# Side-chain swaps in a minibinder against a Nocardia barstar family protein

The target is a barstar family protein from Nocardia: MASIESTSAFTADRPWIHFRGSRDIETLAAIGPNLSGLRVFSLDGAEMVDVDSVFEQYYREFEFPTYFGGNWPAFEECLTTLENLPARGYLTLIHNAERVLAQDRRDLSTFLRVLGDAGRYWSNALGLGREWGDGPVPFNTIFLSQNYTAAELSLLMELQ

The starting design is a 63-residue minibinder: SFHFTLDEEELESFLRFLPRLGPERDLDVQVKIRPFRDENGNLMYNVTVDIPPRTEAERRRSQ

Predicted starting complex, target first:
Amino acid sequence: MASIESTSAFTADRPWIHFRGSRDIETLAAIGPNLSGLRVFSLDGAEMVDVDSVFEQYYREFEFPTYFGGNWPAFEECLTTLENLPARGYLTLIHNAERVLAQDRRDLSTFLRVLGDAGRYWSNALGLGREWGDGPVPFNTIFLSQNYTAAELSLLMELQ
Amino acid sequence: SFHFTLDEEELESFLRFLPRLGPERDLDVQVKIRPFRDENGNLMYNVTVDIPPRTEAERRRSQ
């Protein structure tokens, strides 16, 4: 059983990747845009089944620059810049997470690593100013599924 | 290794799910389950999932 107070999904502290399953979705129902200064993104894993579609959803929702090159290093660079979307922190909700990269499963470990590395990057941010503030910036991703428990989902996505 | 604290319903689901990890993915999945009672007296289960590393011979065969 997972509770919201036991997660670091709202802080800059590790871990930066979180899994929530069929038993946990109700506890996240109250999360809305700009919760306590967080910028919240909602993505659909059913529309992220291959690498190109992952990049497309992030490009659109995170407002990546038009010169985004469509590769993992460029993806990571864009996630650690977010110049046009300053916020006290970032939270990404990815629904139907068991569908993410289902057609490119070899890239799943890279996707998770990049998201974790972005979380670590933002946690070391200091003195950025503007909406970012003076200290570390939360950058977290929650993978959600209605078809699997959190334990099952984490194993499906982290075992490569 | 992976560590979970599950209630009875979650464990039942997990045990039905587990065969999809090892046999279907050619992984030697080892599972340890230890029951305990939480502060409210509810029966819970500490579950540990280990994937032992491939041996040298197994690694060479997969190349």
């Amino acid at each position: 059983m997972a509770s919201i107070e036991s997660t670091s999904a709202f802080t800059a502290d590790r871990p930066w990747i979180h899994f929530r399953g069929s038993r946990d979705i109700e506890t996240l129902a109250a999360i809305g845009p700009n919760l306590s200064g967080l910028r919240v993104f909602s993505l659909d894993g059913a529309e992220m089944v291959d690498v190109d579609s992952v990049f497309e959803q992030y490009y659109r929702e995170f407002e990546f620059p038009t010169y985004f090159g469509g590769n993992w290093p460029a993806f990571e660079e864009c996630l650690t810049t977010l110049e046009n979307l300053p916020a006290r922190g970032y939270l990404t909700l990815i629904h139907n997470a068991e569908r993410v990269l289902a057609q490119d499963r070899r890239d799943l470990s890279t996707f998770l690593r990049v998201l974790g590395d972005a979380g670590r990057y933002w946690s070391n941010a200091l003195g950025l100013g503007r909406e970012w503030g003076d200290g570390p910036v939360p950058f977290n991703t929650i993978f959600l599924s209605q078809n699997y428990t959190a334990a099952e989902l984490s194993l499906l996505m982290e075992l490569q | 290794s992976f560590h979970f604290t599950l209630d009875e319903e979650e464990l039942e689901s997990f045990l039905r799910f587990l065969p999809r990890l090892g046999p279907e993915r050619d992984l030697d999945v080892q599972v340890k389950i230890r029951p305990f009672r939480d502060e409210n007296g509810n029966l819970m289960y500490n579950v540990t999932v280990d994937i032992p590393p491939r041996t040298e011979a197994e690694r060479r065969r997969s190349q």

The site centres on the target's C-terminal helix and its flanking loops, where Y148, A151, L155, L156 and L159 offer a hydrophobic surface beside the acidic E152 and E158. The binder covers it with F2 and F4 from its first strand, F14, F17 and L21 from its first helix, V49 from its third strand and I51 from a loop. Binder S13 hydrogen-bonds to target E152, and binder D7 forms a salt bridge with target R23. All structures and binding effects described here come from computation, not measurement.

## 1. F14L and I51A

According to the structural model, F14L with I51A increases binding to the target. L14 keeps the backbone hydrogen bond to target E152 but gives up the phenylalanine's contact with target L155, while A51 still touches target L159. Smaller side chains may let the surfaces settle together more easily, though neither swap can be credited alone. Both are carried forward in the current lead.

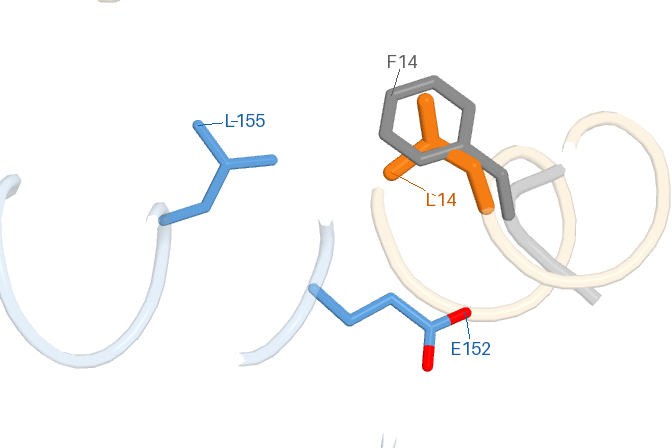
F14L beside target E152 and L155, with the old side chain gray, the new one orange and target residues blue. Throughout, dashed lines are the polar contacts of just the one model drawn; a bond that most other predictions lack is treated as absent in the text.

## 2. E8R

In this model, E8R appears to leave the binder no better or worse at binding the target. Neither glutamate nor arginine makes a lasting target contact from this first-helix position, which probably explains why the charge reversal is tolerated. The swap is not kept.

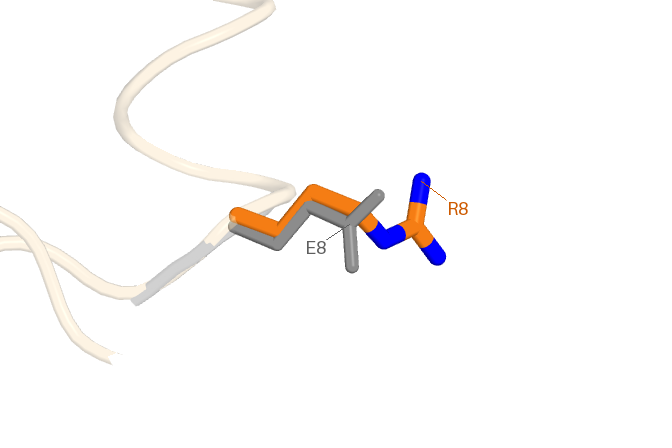
E8R, with no target residue close enough to draw.

## 3. F2M, F4I and L6Y

The F2M, F4I and L6Y variant is expected to show far weaker binding than the current lead. Before these first-strand swaps, F2 lies against target L155, E158 and L159, F4 covers target A151 and L155, and L6 grazes target A151. Afterwards the binder cannot be placed reliably. Losing both phenylalanine rings could remove much of the hydrophobic packing, but the larger tyrosine may also interfere. All three swaps are dropped.

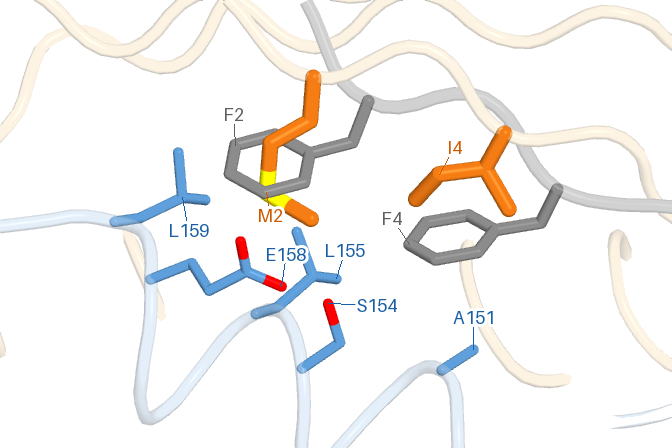
F2M and F4I with target A151, S154, L155, E158 and L159.

## 4. L14R

According to the structural model, L14R greatly decreases binding. L14 makes a backbone hydrogen bond to target E152, whereas the arginine variant has no dependable bound arrangement. Since both phenylalanine and leucine are accommodated here, the likely difficulty is burying a long, charged side chain near target L155. Leucine stays.

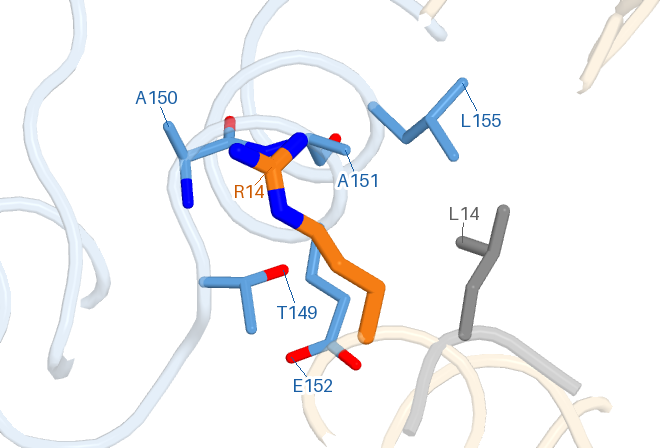
L14R laid onto the earlier design's pose, with target T149, A150, A151, E152 and L155.

## 5. F2W

In this model, F2W appears to leave the binder worse at binding the target. Tryptophan preserves the contacts with target L155, E158 and L159 and adds a hydrogen bond to E158. Elsewhere, binder E10 gains a salt bridge with target R23, while binder R25 loses its hydrogen bond to the backbone of target L156. The larger ring may shift the fit, but the contacts alone do not explain the decline. F2 is retained.

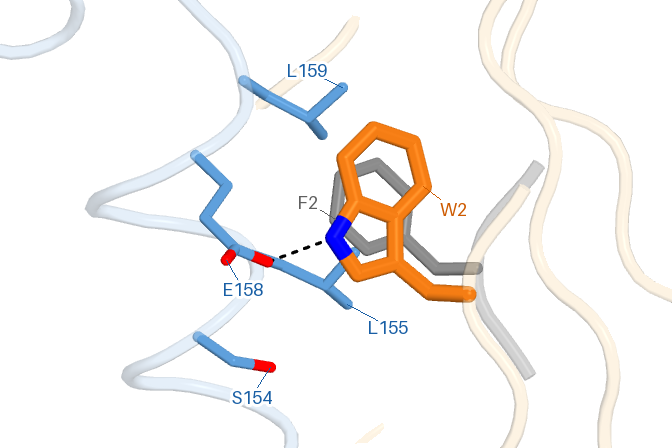
F2W with target S154, L155, E158 and L159.

## 6. D7W and L18V

The D7W and L18V variant is predicted to bind far more weakly than the current lead. In the binder's loop, D7's salt bridge with target R23 gives way to a glancing tryptophan contact. Helix position 18 only brushes target L155 with either side chain, and binder F4 gains contact with target S154. The lost charge pair is a plausible cause, although valine also suits a helix less well than leucine. Neither swap is kept.

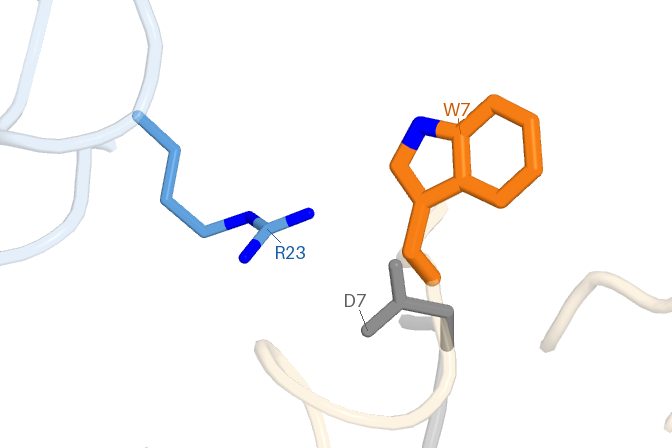
D7W beside target R23.

## 7. R34E, R37F and R61A

According to the structural model, R34E, R37F and R61A together increase binding. Positions 34 and 37 in the second strand and 61 in the second helix have no persistent target contact before or after. The salt bridge to target R23 from binder E9 is, however, replaced by one from E10. The swaps might act through the binder's fold or overall charge, and their separate effects are unknown. All three enter the current lead.

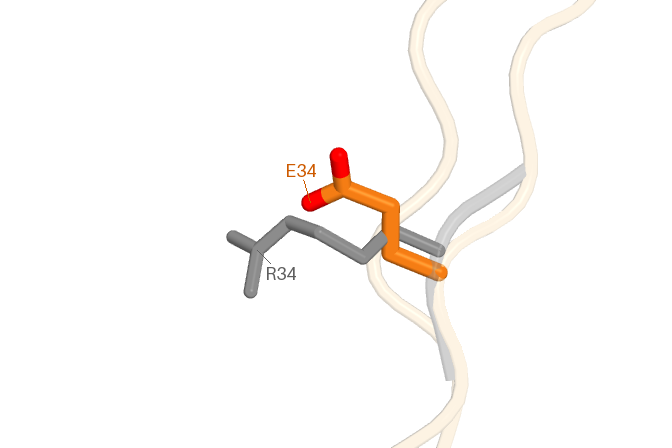
R34E, with no target residue near enough to show.

## 8. A51M

In this model, A51M appears to make the binder worse at binding. Alanine in this loop touches only target L159. Methionine also reaches target L155, but binder R25 loses its hydrogen bond to the backbone of target L159. The extra bulk may displace the end of the target chain, a reading consistent with the first round, where isoleucine gives way to alanine. A51 stays.

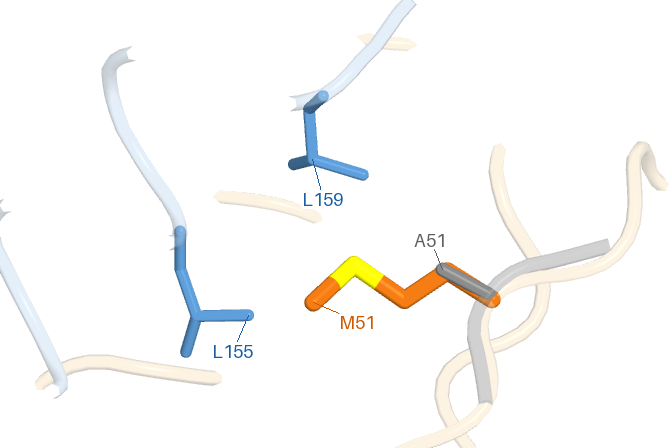
A51M with target L155 and L159.

## 9. P23A

The P23A variant is expected to show stronger binding than the current lead. Binder position 23, in the first helix, does not engage the target as either residue. The contacts offer no explanation, since binder R25 loses a hydrogen bond to the backbone of target L159 and binder L27 stops touching that same leucine. Alanine may instead steady the helix by supplying the backbone NH that proline lacks. The swap is carried forward.

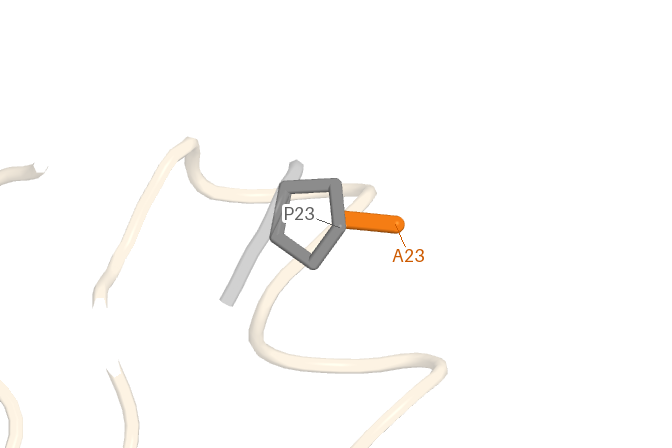
P23A in the binder, with no target residue within drawing range.

## 10. E10Q and L14R

According to the structural model, E10Q with L14R sharply decreases binding. In the current lead, E10 rests against target R23 and forms a salt bridge with it, and L14 has its backbone hydrogen bond to target E152. The variant yields no trustworthy complex. Glutamine cannot preserve the charge pair, but L14R is already damaging alone in round 4, so the cost of E10Q is unresolved. Both are dropped.

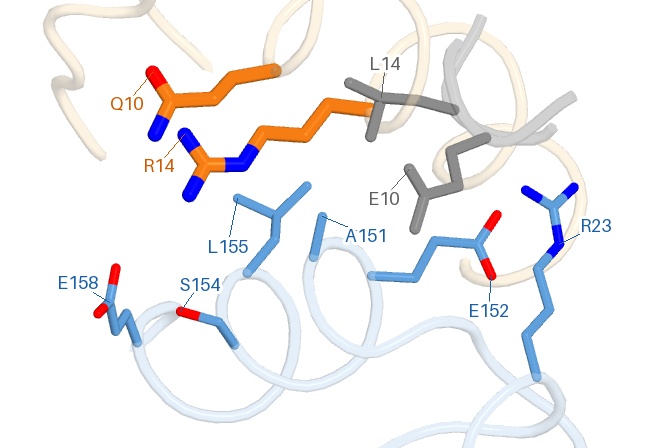
L14R and E10Q with target R23, A151, E152, S154, L155 and E158.

## 11. F4V

In this model, F4V appears to leave the binder much worse at binding the target. Phenylalanine spans target A151 and L155, whereas valine reaches only A151. Nearby, binder F2 loses target E158 and L159 and meets S154 instead. This suggests that the ring at position 4 both covers hydrophobic surface and holds the first strand in place. F4 is retained.

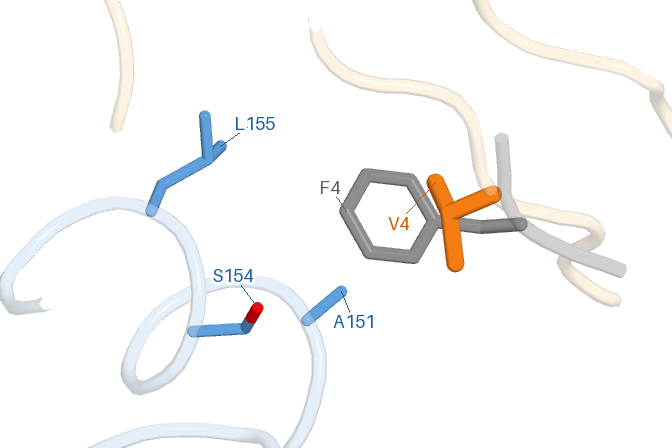
F4V with target A151, S154 and L155.

## 12. E9Y

The E9Y variant is predicted to bind on par with the current lead. Glutamate at this first-helix position only skims target R23, while tyrosine lies against it. Binder R25 regains its hydrogen bond to the backbone of target L159, but binder E10 and V49 lose their packing against target R23 and L155, respectively. These changes may cancel, and the swap is not adopted.

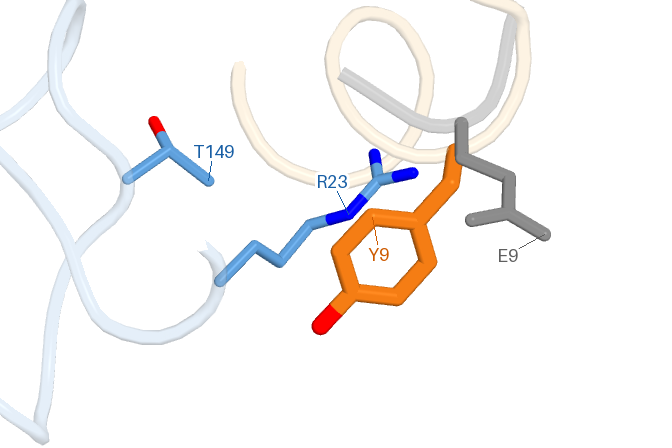
E9Y with target R23 and T149.

## 13. L6D

According to the structural model, L6D greatly decreases binding. L6 has only marginal contact with target A151, yet with aspartate the binder's placement becomes uncertain. Leucine may support the packing between the binder's first strand and helix, where a carboxylate would be costly to bury. L6 stays.

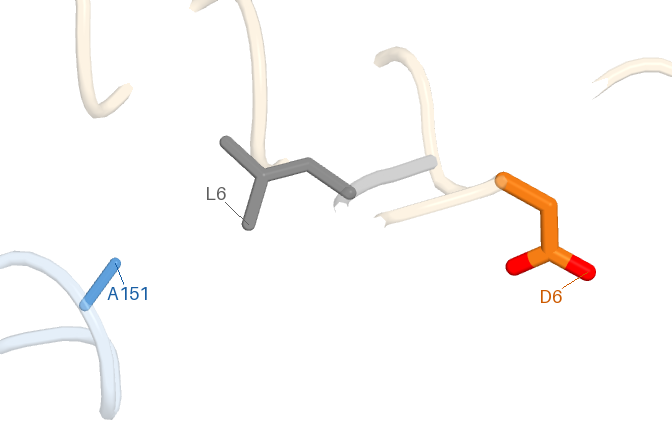
L6D laid onto the earlier design's pose, beside target A151.

## 14. T5V and E58Q

In this model, T5V with E58Q appears to make no difference to binding. Position 5 in the first strand and position 58 in the second helix form no stable target contact in either design, so the lost hydroxyl and charge probably matter little to the interface. The current lead is unchanged.

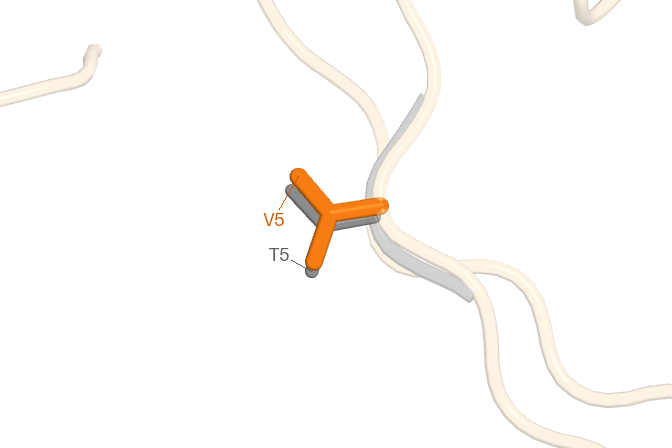
T5V, with no target residue close enough to appear.

## 15. E10Q and F17Y

The E10Q and F17Y variant is expected to show far weaker binding than the current lead. Beforehand, E10 pairs with target R23, and F17 sits among target Y148, E152, L155 and L156. Afterwards no convincing bound structure emerges. Burying a hydroxyl in this largely hydrophobic patch could be costly, as could losing the salt bridge, but neither swap is tested alone. Both are discarded.

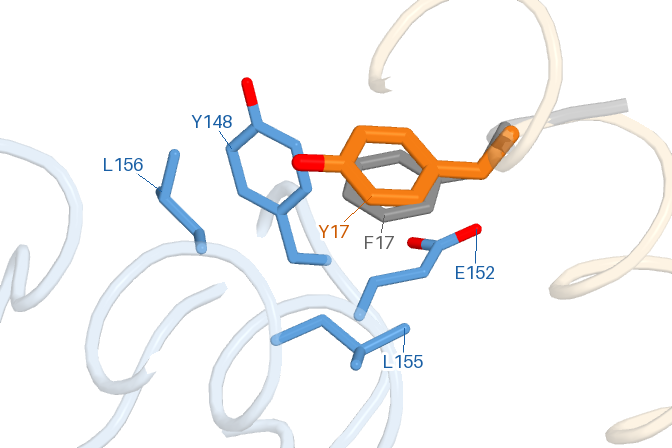
F17Y with target Y148, E152, L155 and L156.

## 16. F4I, L6Y and A51M

According to the structural model, F4I, L6Y and A51M together strongly decrease binding. In the current lead, F4 covers target A151 and L155, L6 grazes target A151, and A51 meets target L159. The variant's position is too uncertain to assign new contacts. Rounds 8 and 11 cast suspicion on the methionine and on losing the ring at position 4, while L6Y is never isolated. None is kept.

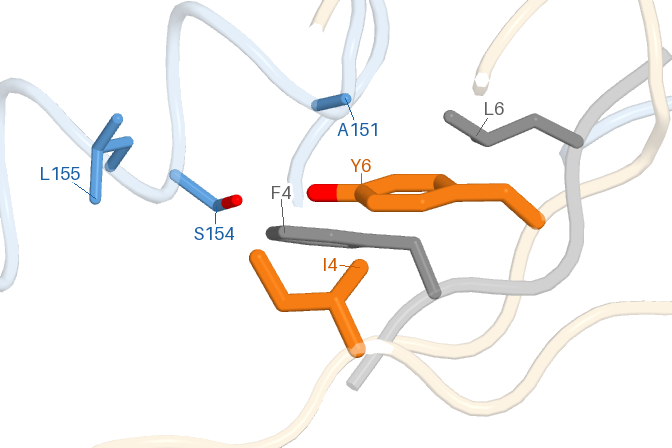
F4I and L6Y with target A151, S154 and L155.

## 17. S13H and L21I

In this model, S13H with L21I appears to leave the binder worse at binding. In the first helix, serine's hydrogen bond to target E152 is replaced by faint histidine contacts with target T149 and E152, and binder L14 also loses its backbone bond to E152. I21 keeps target L159 and adds L156. Binder R25 and L27 gain contacts with target L159, while binder V49 loses target L155. The lost hydrogen bonds may outweigh the gains, though the swaps cannot be separated. Neither is retained.

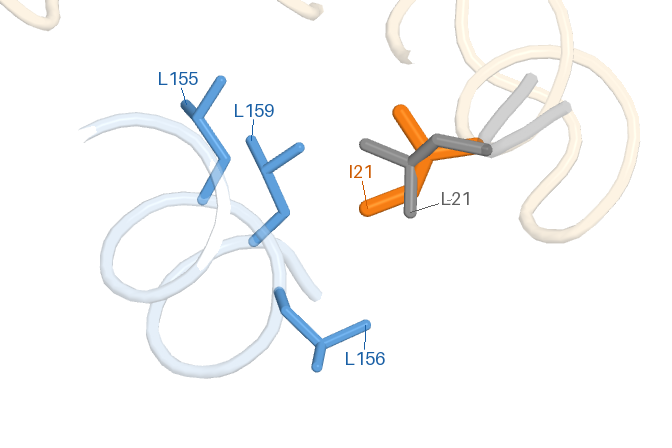
L21I with target L155, L156 and L159.

## 18. D28Y

The D28Y variant is predicted to bind about as well as the current lead. Neither side chain at this loop position holds a contact with the target, so the ring presumably adds nothing to the interface. The swap is not kept.

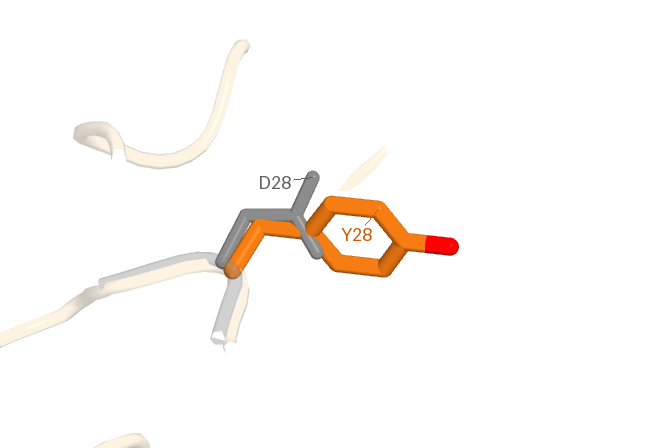
D28Y, with no target residue near enough to draw.

## The final design and what the target favors

The best design carries F14L, P23A, R34E, R37F, I51A and R61A, and is predicted to bind far better than the starting design.

Its sequence is: SFHFTLDEEELESLLRFLPRLGAERDLDVQVKIEPFFDENGNLMYNVTVDAPPRTEAERRASQ

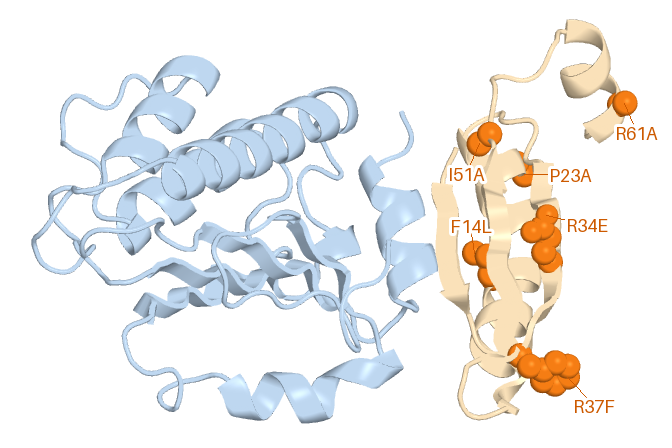
The whole final complex, with the target pale blue, the binder pale orange and side chains that differ from the start as orange spheres.

The predictions favor a hydrophobic face over target A151, L155, L156 and L159, built from binder F2, F4 and F17 and supported by L21, V49 and A51. Size matters in both directions: phenylalanine is preferred to tryptophan at position 2 and to valine at position 4, and alanine to methionine at position 51. Leucine suits binder positions 6 and 14, where aspartate and arginine, respectively, are strongly disfavored.

Around this face, the favored design sets acidic D7 and E10 against target R23, hydrogen-bonds to target E152 through S13 and the L14 backbone, and links R25 to the backbone of target L156. The evidence for keeping binder D7, E10, S13, F17 and L21 is less direct, because they are changed only in combination. Away from the interface, the predictions favor alanine over proline at binder position 23, along with the joint replacement of binder R34, R37 and R61. At the interface, they favor preserving the phenylalanines and polar partners while avoiding added charge or bulk within the hydrophobic face.